# Tuning a minibinder against chaperone NapD

The target was the chaperone NapD from Burkholderiales, possibly a single domain of it.

Target sequence: MPITPRFIHIQPEAPEACEEWHVAGVAVHCTPARIAGVAGAVALMTGAEVHASSPEGKLVVTLEGPTARAIAAQLEVLHQLEGVLSAALVYQHGEDAASMAEEMGHELQPQGLH

Starting binder: GNSFVEIMIKVFTEIVLRRILRVLREKFGFSEEELERIRDRLYERLYNRLYDAMVDTLENFFNQ

A model of the two together, with the target as the first chain:
Amino acid sequence: MPITPRFIHIQPEAPEACEEWHVAGVAVHCTPARIAGVAGAVALMTGAEVHASSPEGKLVVTLEGPTARAIAAQLEVLHQLEGVLSAALVYQHGEDAASMAEEMGHELQPQGLH
Amino acid sequence: GNSFVEIMIKVFTEIVLRRILRVLREKFGFSEEELERIRDRLYERLYNRLYDAMVDTLENFFNQ
């Protein structure tokens, strides 16, 4: 088991333009009769996925896209689906994901030289 | 506890974690072995952060 980590240097040179990445958690409520139809429609949406549904018509959905505008467009599609009563944005993660990765990478560096 | 609340937080945590691990590998040079060693700790920290951010909204939605 390696016990001498080689995190000699973590200073990213960020010369390249940042590629944005966004993900949103959406709680969808539809009429029970429309669960299969709504799930099928979500499956056809690029970047969207249903992860769970209930018999009462509540669905756990995630949206991924390259921009916040893309997420907003996907959310509008969800609102417009036949039988959808509500689609609530629970949380959206975007450029903070890249900052969070840098933060966590620094925190998980090897113990200090002291 | 409500299983749908936990499913949403877990799924979101896993999606964000996958992105973070990719950044650590590609931009910070972490090996697959190093990523595997820290994965559980990263998951726990992300899950707790996302739980604090999401749970009240999710409980209002799924428990109503």

All structures and binding outcomes described here were predicted by computation, and none came from an assay.

## Along the binder's first helix

The first candidate carried F28N, and its complex with NapD was predicted to be about as tight as that of the starting binder. At the end of helix 1, F28 had rested against target I10 and E102, whereas the smaller, polar asparagine only grazed E102. The ring's contacts therefore seemed to contribute little. The starting binder remained the working design, the one on which the next mutation was made.

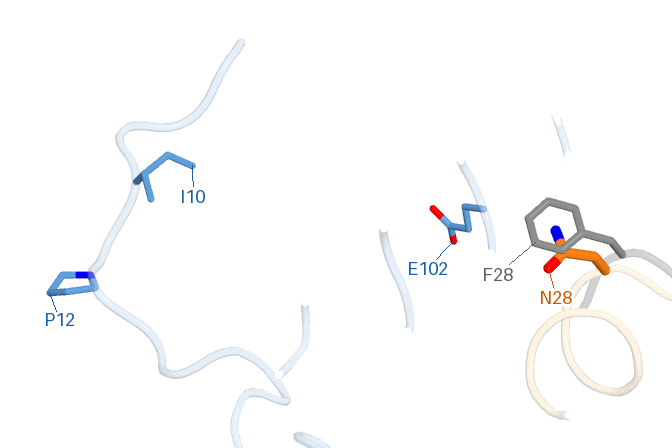
F28N near target I10, P12 and E102, with the old side chain in gray, the new one in orange and target residues in blue. Dashes in these pictures mark polar contacts in a single prediction; the text follows the consensus of the predictions, so the two can differ.

The F4M variant was predicted to bind more strongly than the working design. Near the start of helix 1, F4 had lain on the target's strands at A52, S53, S54 and V60. Methionine kept A52, S53 and V60 and exchanged S54 for L59, while binder V23 and F61 picked up target A98 and A88, respectively. A flexible hydrophobic chain may have followed this surface better than a rigid ring. F4M was carried forward.

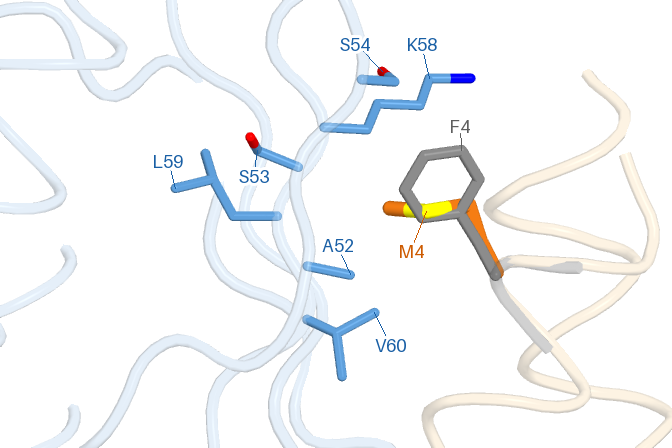
F4M beside target A52, S53, S54, L59 and V60.

For M8L, the computed outcome was a large loss of binding. M8, a turn farther along the helix, had sat against target G25, V26 and V60. The leucine variant could not be placed reliably on NapD, leaving no new contacts to compare. Possibly the unbranched methionine fitted over the glycine in a way that branched leucine could not. M8 was retained.

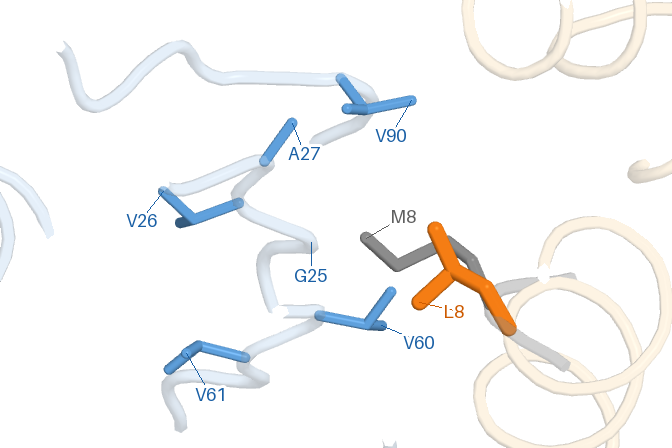
M8L with target G25, V26, A27 and V60.

## The middle of the second helix

With L50F included, the binder was expected to outbind the working design. Both leucine and phenylalanine leaned on target Y91, and elsewhere binder V16 regained a contact with target H93. Since position 50 kept the same partner, the gain may have come from a broader aromatic surface meeting the tyrosine ring. L50F joined F4M in the working design.

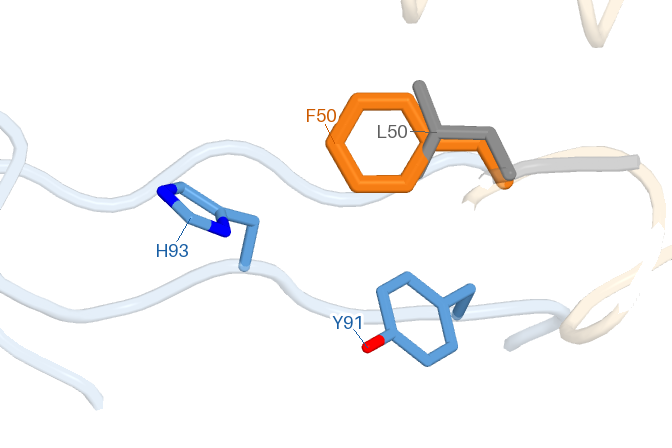
L50F next to target Y91 and H93.

The modelled complex bearing L46Y was likely tighter than that of the working design. L46, a turn earlier in helix 2, had only brushed target M100 and M104. Tyrosine reached far enough to hydrogen-bond with target E103, and binder V23 gained packing against M100. A long side chain ending in a hydroxyl donor plausibly suited a site where an acidic group bordered methionines. L46Y was kept.

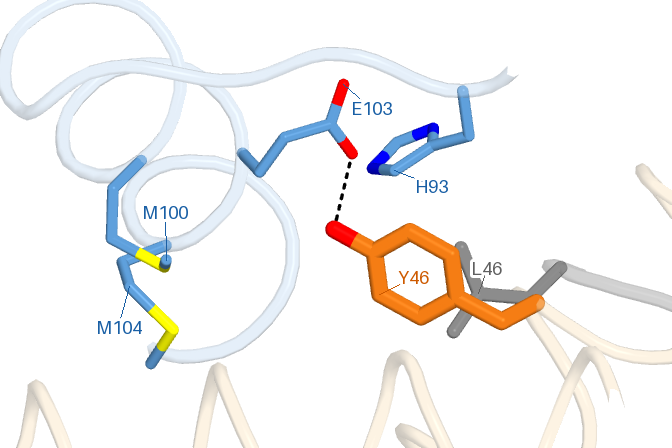
L46Y among target H93, M100, E103 and M104.

## In and around the connecting loop

The L24M candidate appeared in the predictions to bind about as strongly as the working design. Late in helix 1, L24 had touched target M104, and methionine extended that reach to L108. The added hydrophobic contact brought no evident benefit, so L24 stayed.

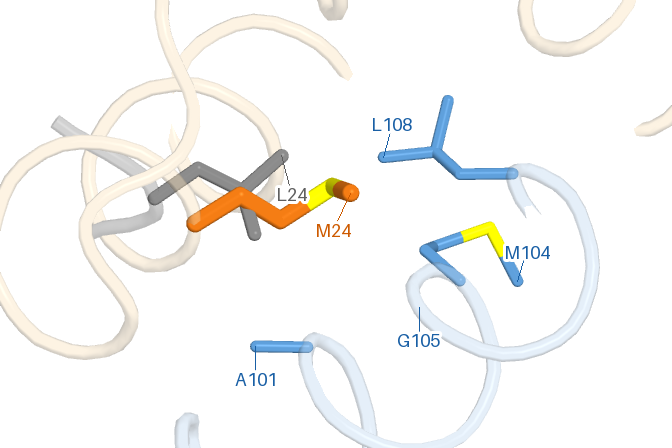
L24M near target A101, M104 and L108.

The predicted effect of F30Y on engagement of NapD was an improvement. In the loop between the binder's helices, F30 had contacted target R6 and L108. Tyrosine instead hydrogen-bonded to the backbone of target L108 and Q109 and settled against Q109, P110 and L113. Meanwhile binder F28 left target I10, and binder E34 lost its salt bridge to target R6.

The polarity of position 30, its partners and the contacts with the target's N-terminal stretch had all changed together, so this candidate alone could not show which mattered. F30Y entered the working design.

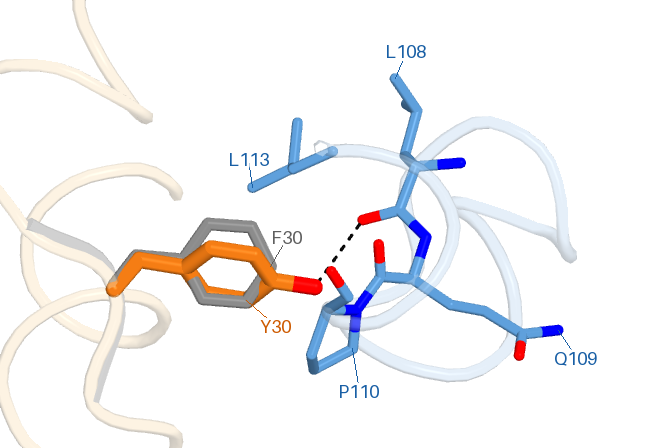
F30Y with target L108, Q109, P110 and L113, the previous binder overlaid on the new pose.

With E26L in place, the binder was expected to track the working design closely. Neither glutamate nor leucine made a lasting contact with NapD from this position near the end of helix 1. The added hydrophobic surface apparently had nothing to be buried against, and the mutation was set aside.

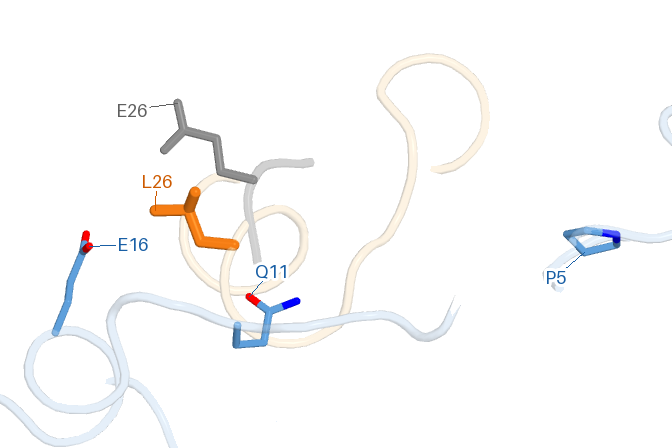
E26L shown with target P5, Q11 and E16.

## The central strands and the neighboring target helix

The complex formed with F12M was predicted to be no different in strength from that of the working design. In the middle of helix 1, F12 had spanned target V23, A24, G25, Y91 and H93. Methionine held on to V23, A24 and G25 but gave up Y91 and H93, suggesting that an aromatic ring was not essential here. F12 was left in place.

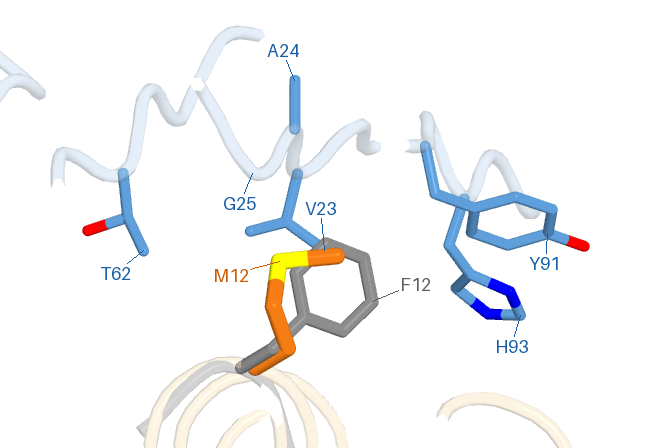
F12M against target V23, A24, G25, Y91 and H93.

The F12L variant was computed to bind less strongly than the working design. Leucine touched target G25 and T62, losing V23 and A24 as well as Y91 and H93. Binder Y46 also came away from target M104 and binder F50 from target H93, although binder L24 gained target A101. Set beside the methionine result, this suggested that covering V23 and A24 mattered and that leucine had the less suitable shape for it. The working design kept F12.

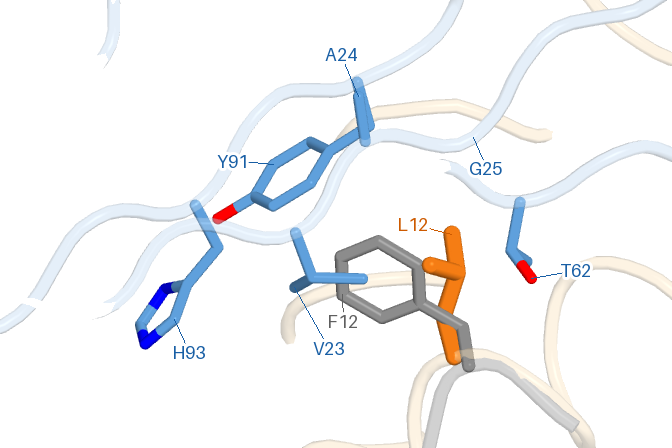
F12L against target V23, A24, G25, T62, Y91 and H93.

For L24F, the modelled outcome was no appreciable change in binding. L24 by now only skimmed target M104, whereas phenylalanine lay across M100, E103, M104 and E107. Its binder neighbors rearranged: L42 and Y46 lost M104, F28 moved from target A101 to M104, and R45 and Y46 gained a salt bridge and packing, respectively, with E103. The ring seemed mostly to redistribute contacts over an already occupied surface, and it was not adopted.

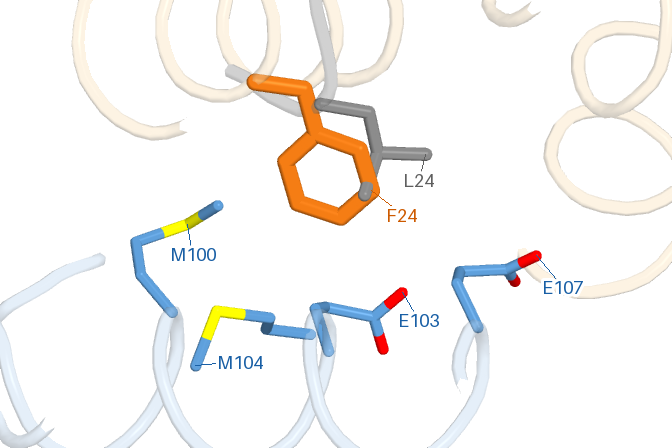
L24F beside target M100, E103, M104 and E107.

With M54H, the binder was expected to fall far short of the working design. From helix 2, M54 had covered target V90 and Y91, but histidine retained only Y91. Binder F12, F50 and A53 also lost their respective contacts with target G25, H93 and Y91, while binder Y30 and E34 picked up target R6. A rigid, polar ring probably fitted this hydrophobic patch poorly and unsettled the packing of both helices. M54 stayed.

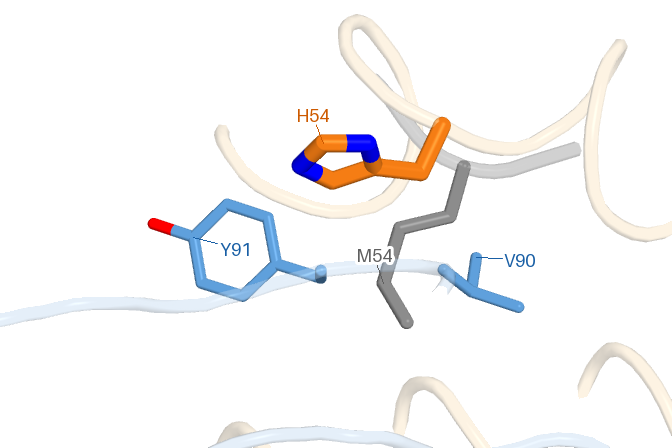
M54H next to target V90 and Y91.

## The loop region and the ends of the second helix

The predicted complex bearing F28L was about as tight as that of the working design. At this stage F28 rested on target A101, and leucine did the same. Together with the earlier asparagine candidate, this suggested little need for a ring just before the loop. The mutation was not carried forward.

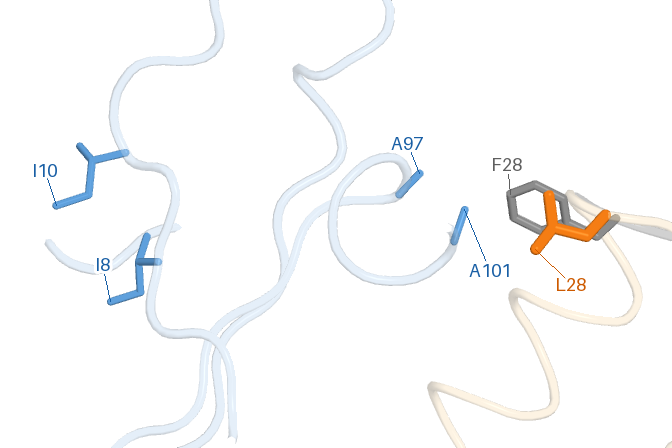
F28L near target I8, I10, A97 and A101.

The Y30D variant seemed, by computation, to bind about as strongly as the working design. Aspartate made no persistent target contact, giving up tyrosine's backbone hydrogen bonds and its packing on Q109, P110 and L113. Binder Y46 also lost target M104.

The contacts did not explain this tolerance, which cast doubt on the hydrogen bonds as the source of the earlier F30Y gain. One reading that fitted both candidates was that the loop benefited from a residue more polar than phenylalanine. Y30 was retained.

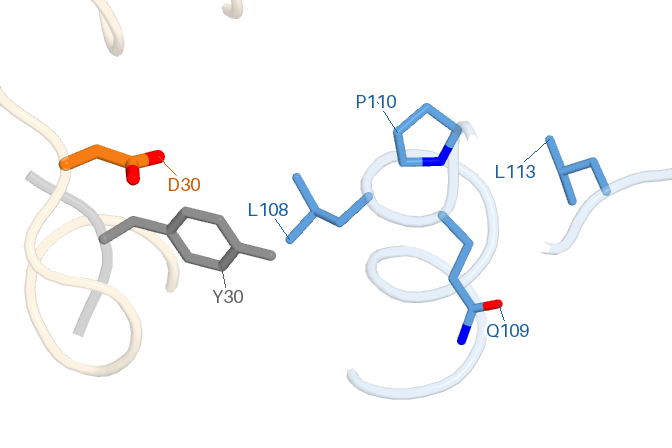
Y30D with target L108, Q109, P110 and L113.

The predicted result of L58F was a large loss of binding. Toward the end of helix 2, L58 had sat on target V90, and phenylalanine touched both V90 and V60. Binder F62 also gained a backbone hydrogen bond to target K58, and binder Y30 and E34 engaged target R6. These added contacts did not account for the loss, though the ring may have been too bulky to sit comfortably against the strands. L58 was kept.

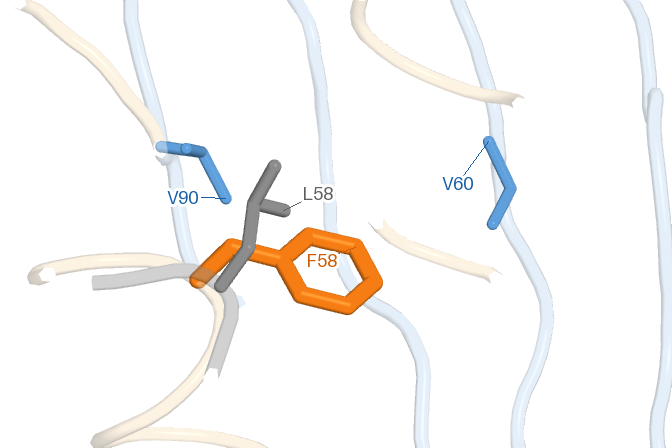
L58F beside target V60 and V90.

With I38V included, the binder was expected to stay level with the working design. Early in helix 2, isoleucine and the smaller valine both reached target L108, so the extra carbon appeared dispensable. The working design kept I38.

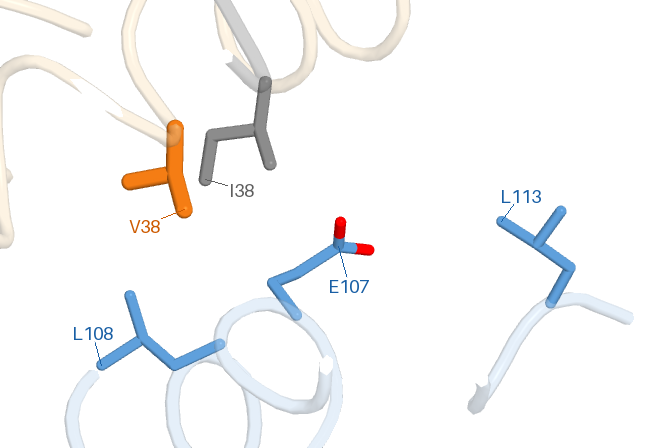
I38V near target E107, L108 and L113.

## The interface as a whole

The best design combined F4M, F30Y, L46Y and L50F, and was predicted to bind far better than the starting binder, with a confidently modelled interface.

Final binder: GNSMVEIMIKVFTEIVLRRILRVLREKFGYSEEELERIRDRLYERYYNRFYDAMVDTLENFFNQ

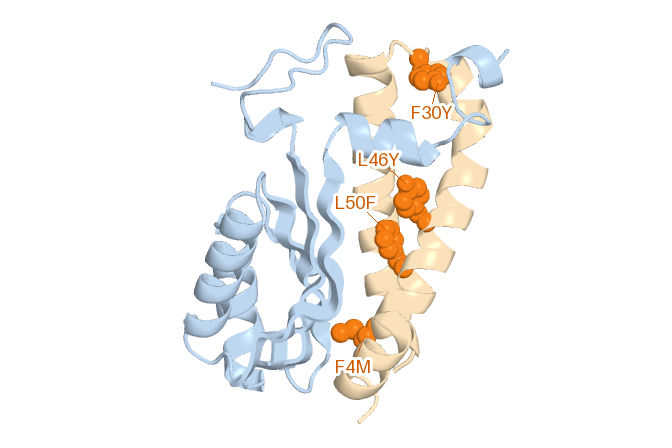
The whole final complex, with NapD in pale blue, the binder in pale orange and the side chains changed by F4M, F30Y, L46Y and L50F as orange spheres.

The predictions favored a closely fitted hydrophobic face against NapD's strands, carried by binder positions 4, 8, 12, 50, 54 and 58. On helix 1, that meant methionine at 4 and 8, around target V60, and phenylalanine or methionine at 12, over target V23 to G25. On helix 2, it meant phenylalanine at 50, methionine at 54 and leucine at 58, along target V90 and Y91.

Away from the strands, the predictions favored tyrosine at binder position 46, within hydrogen-bonding reach of target E103, and a polar residue at 30, where tyrosine and aspartate fared alike. Binder positions 24, 26, 28 and 38 were indifferent to the replacements tried, even when contacts were added. The changes to avoid, by these predictions, all faced the strands: branched leucine at 8 or 12, polar histidine at 54 and bulky phenylalanine at 58.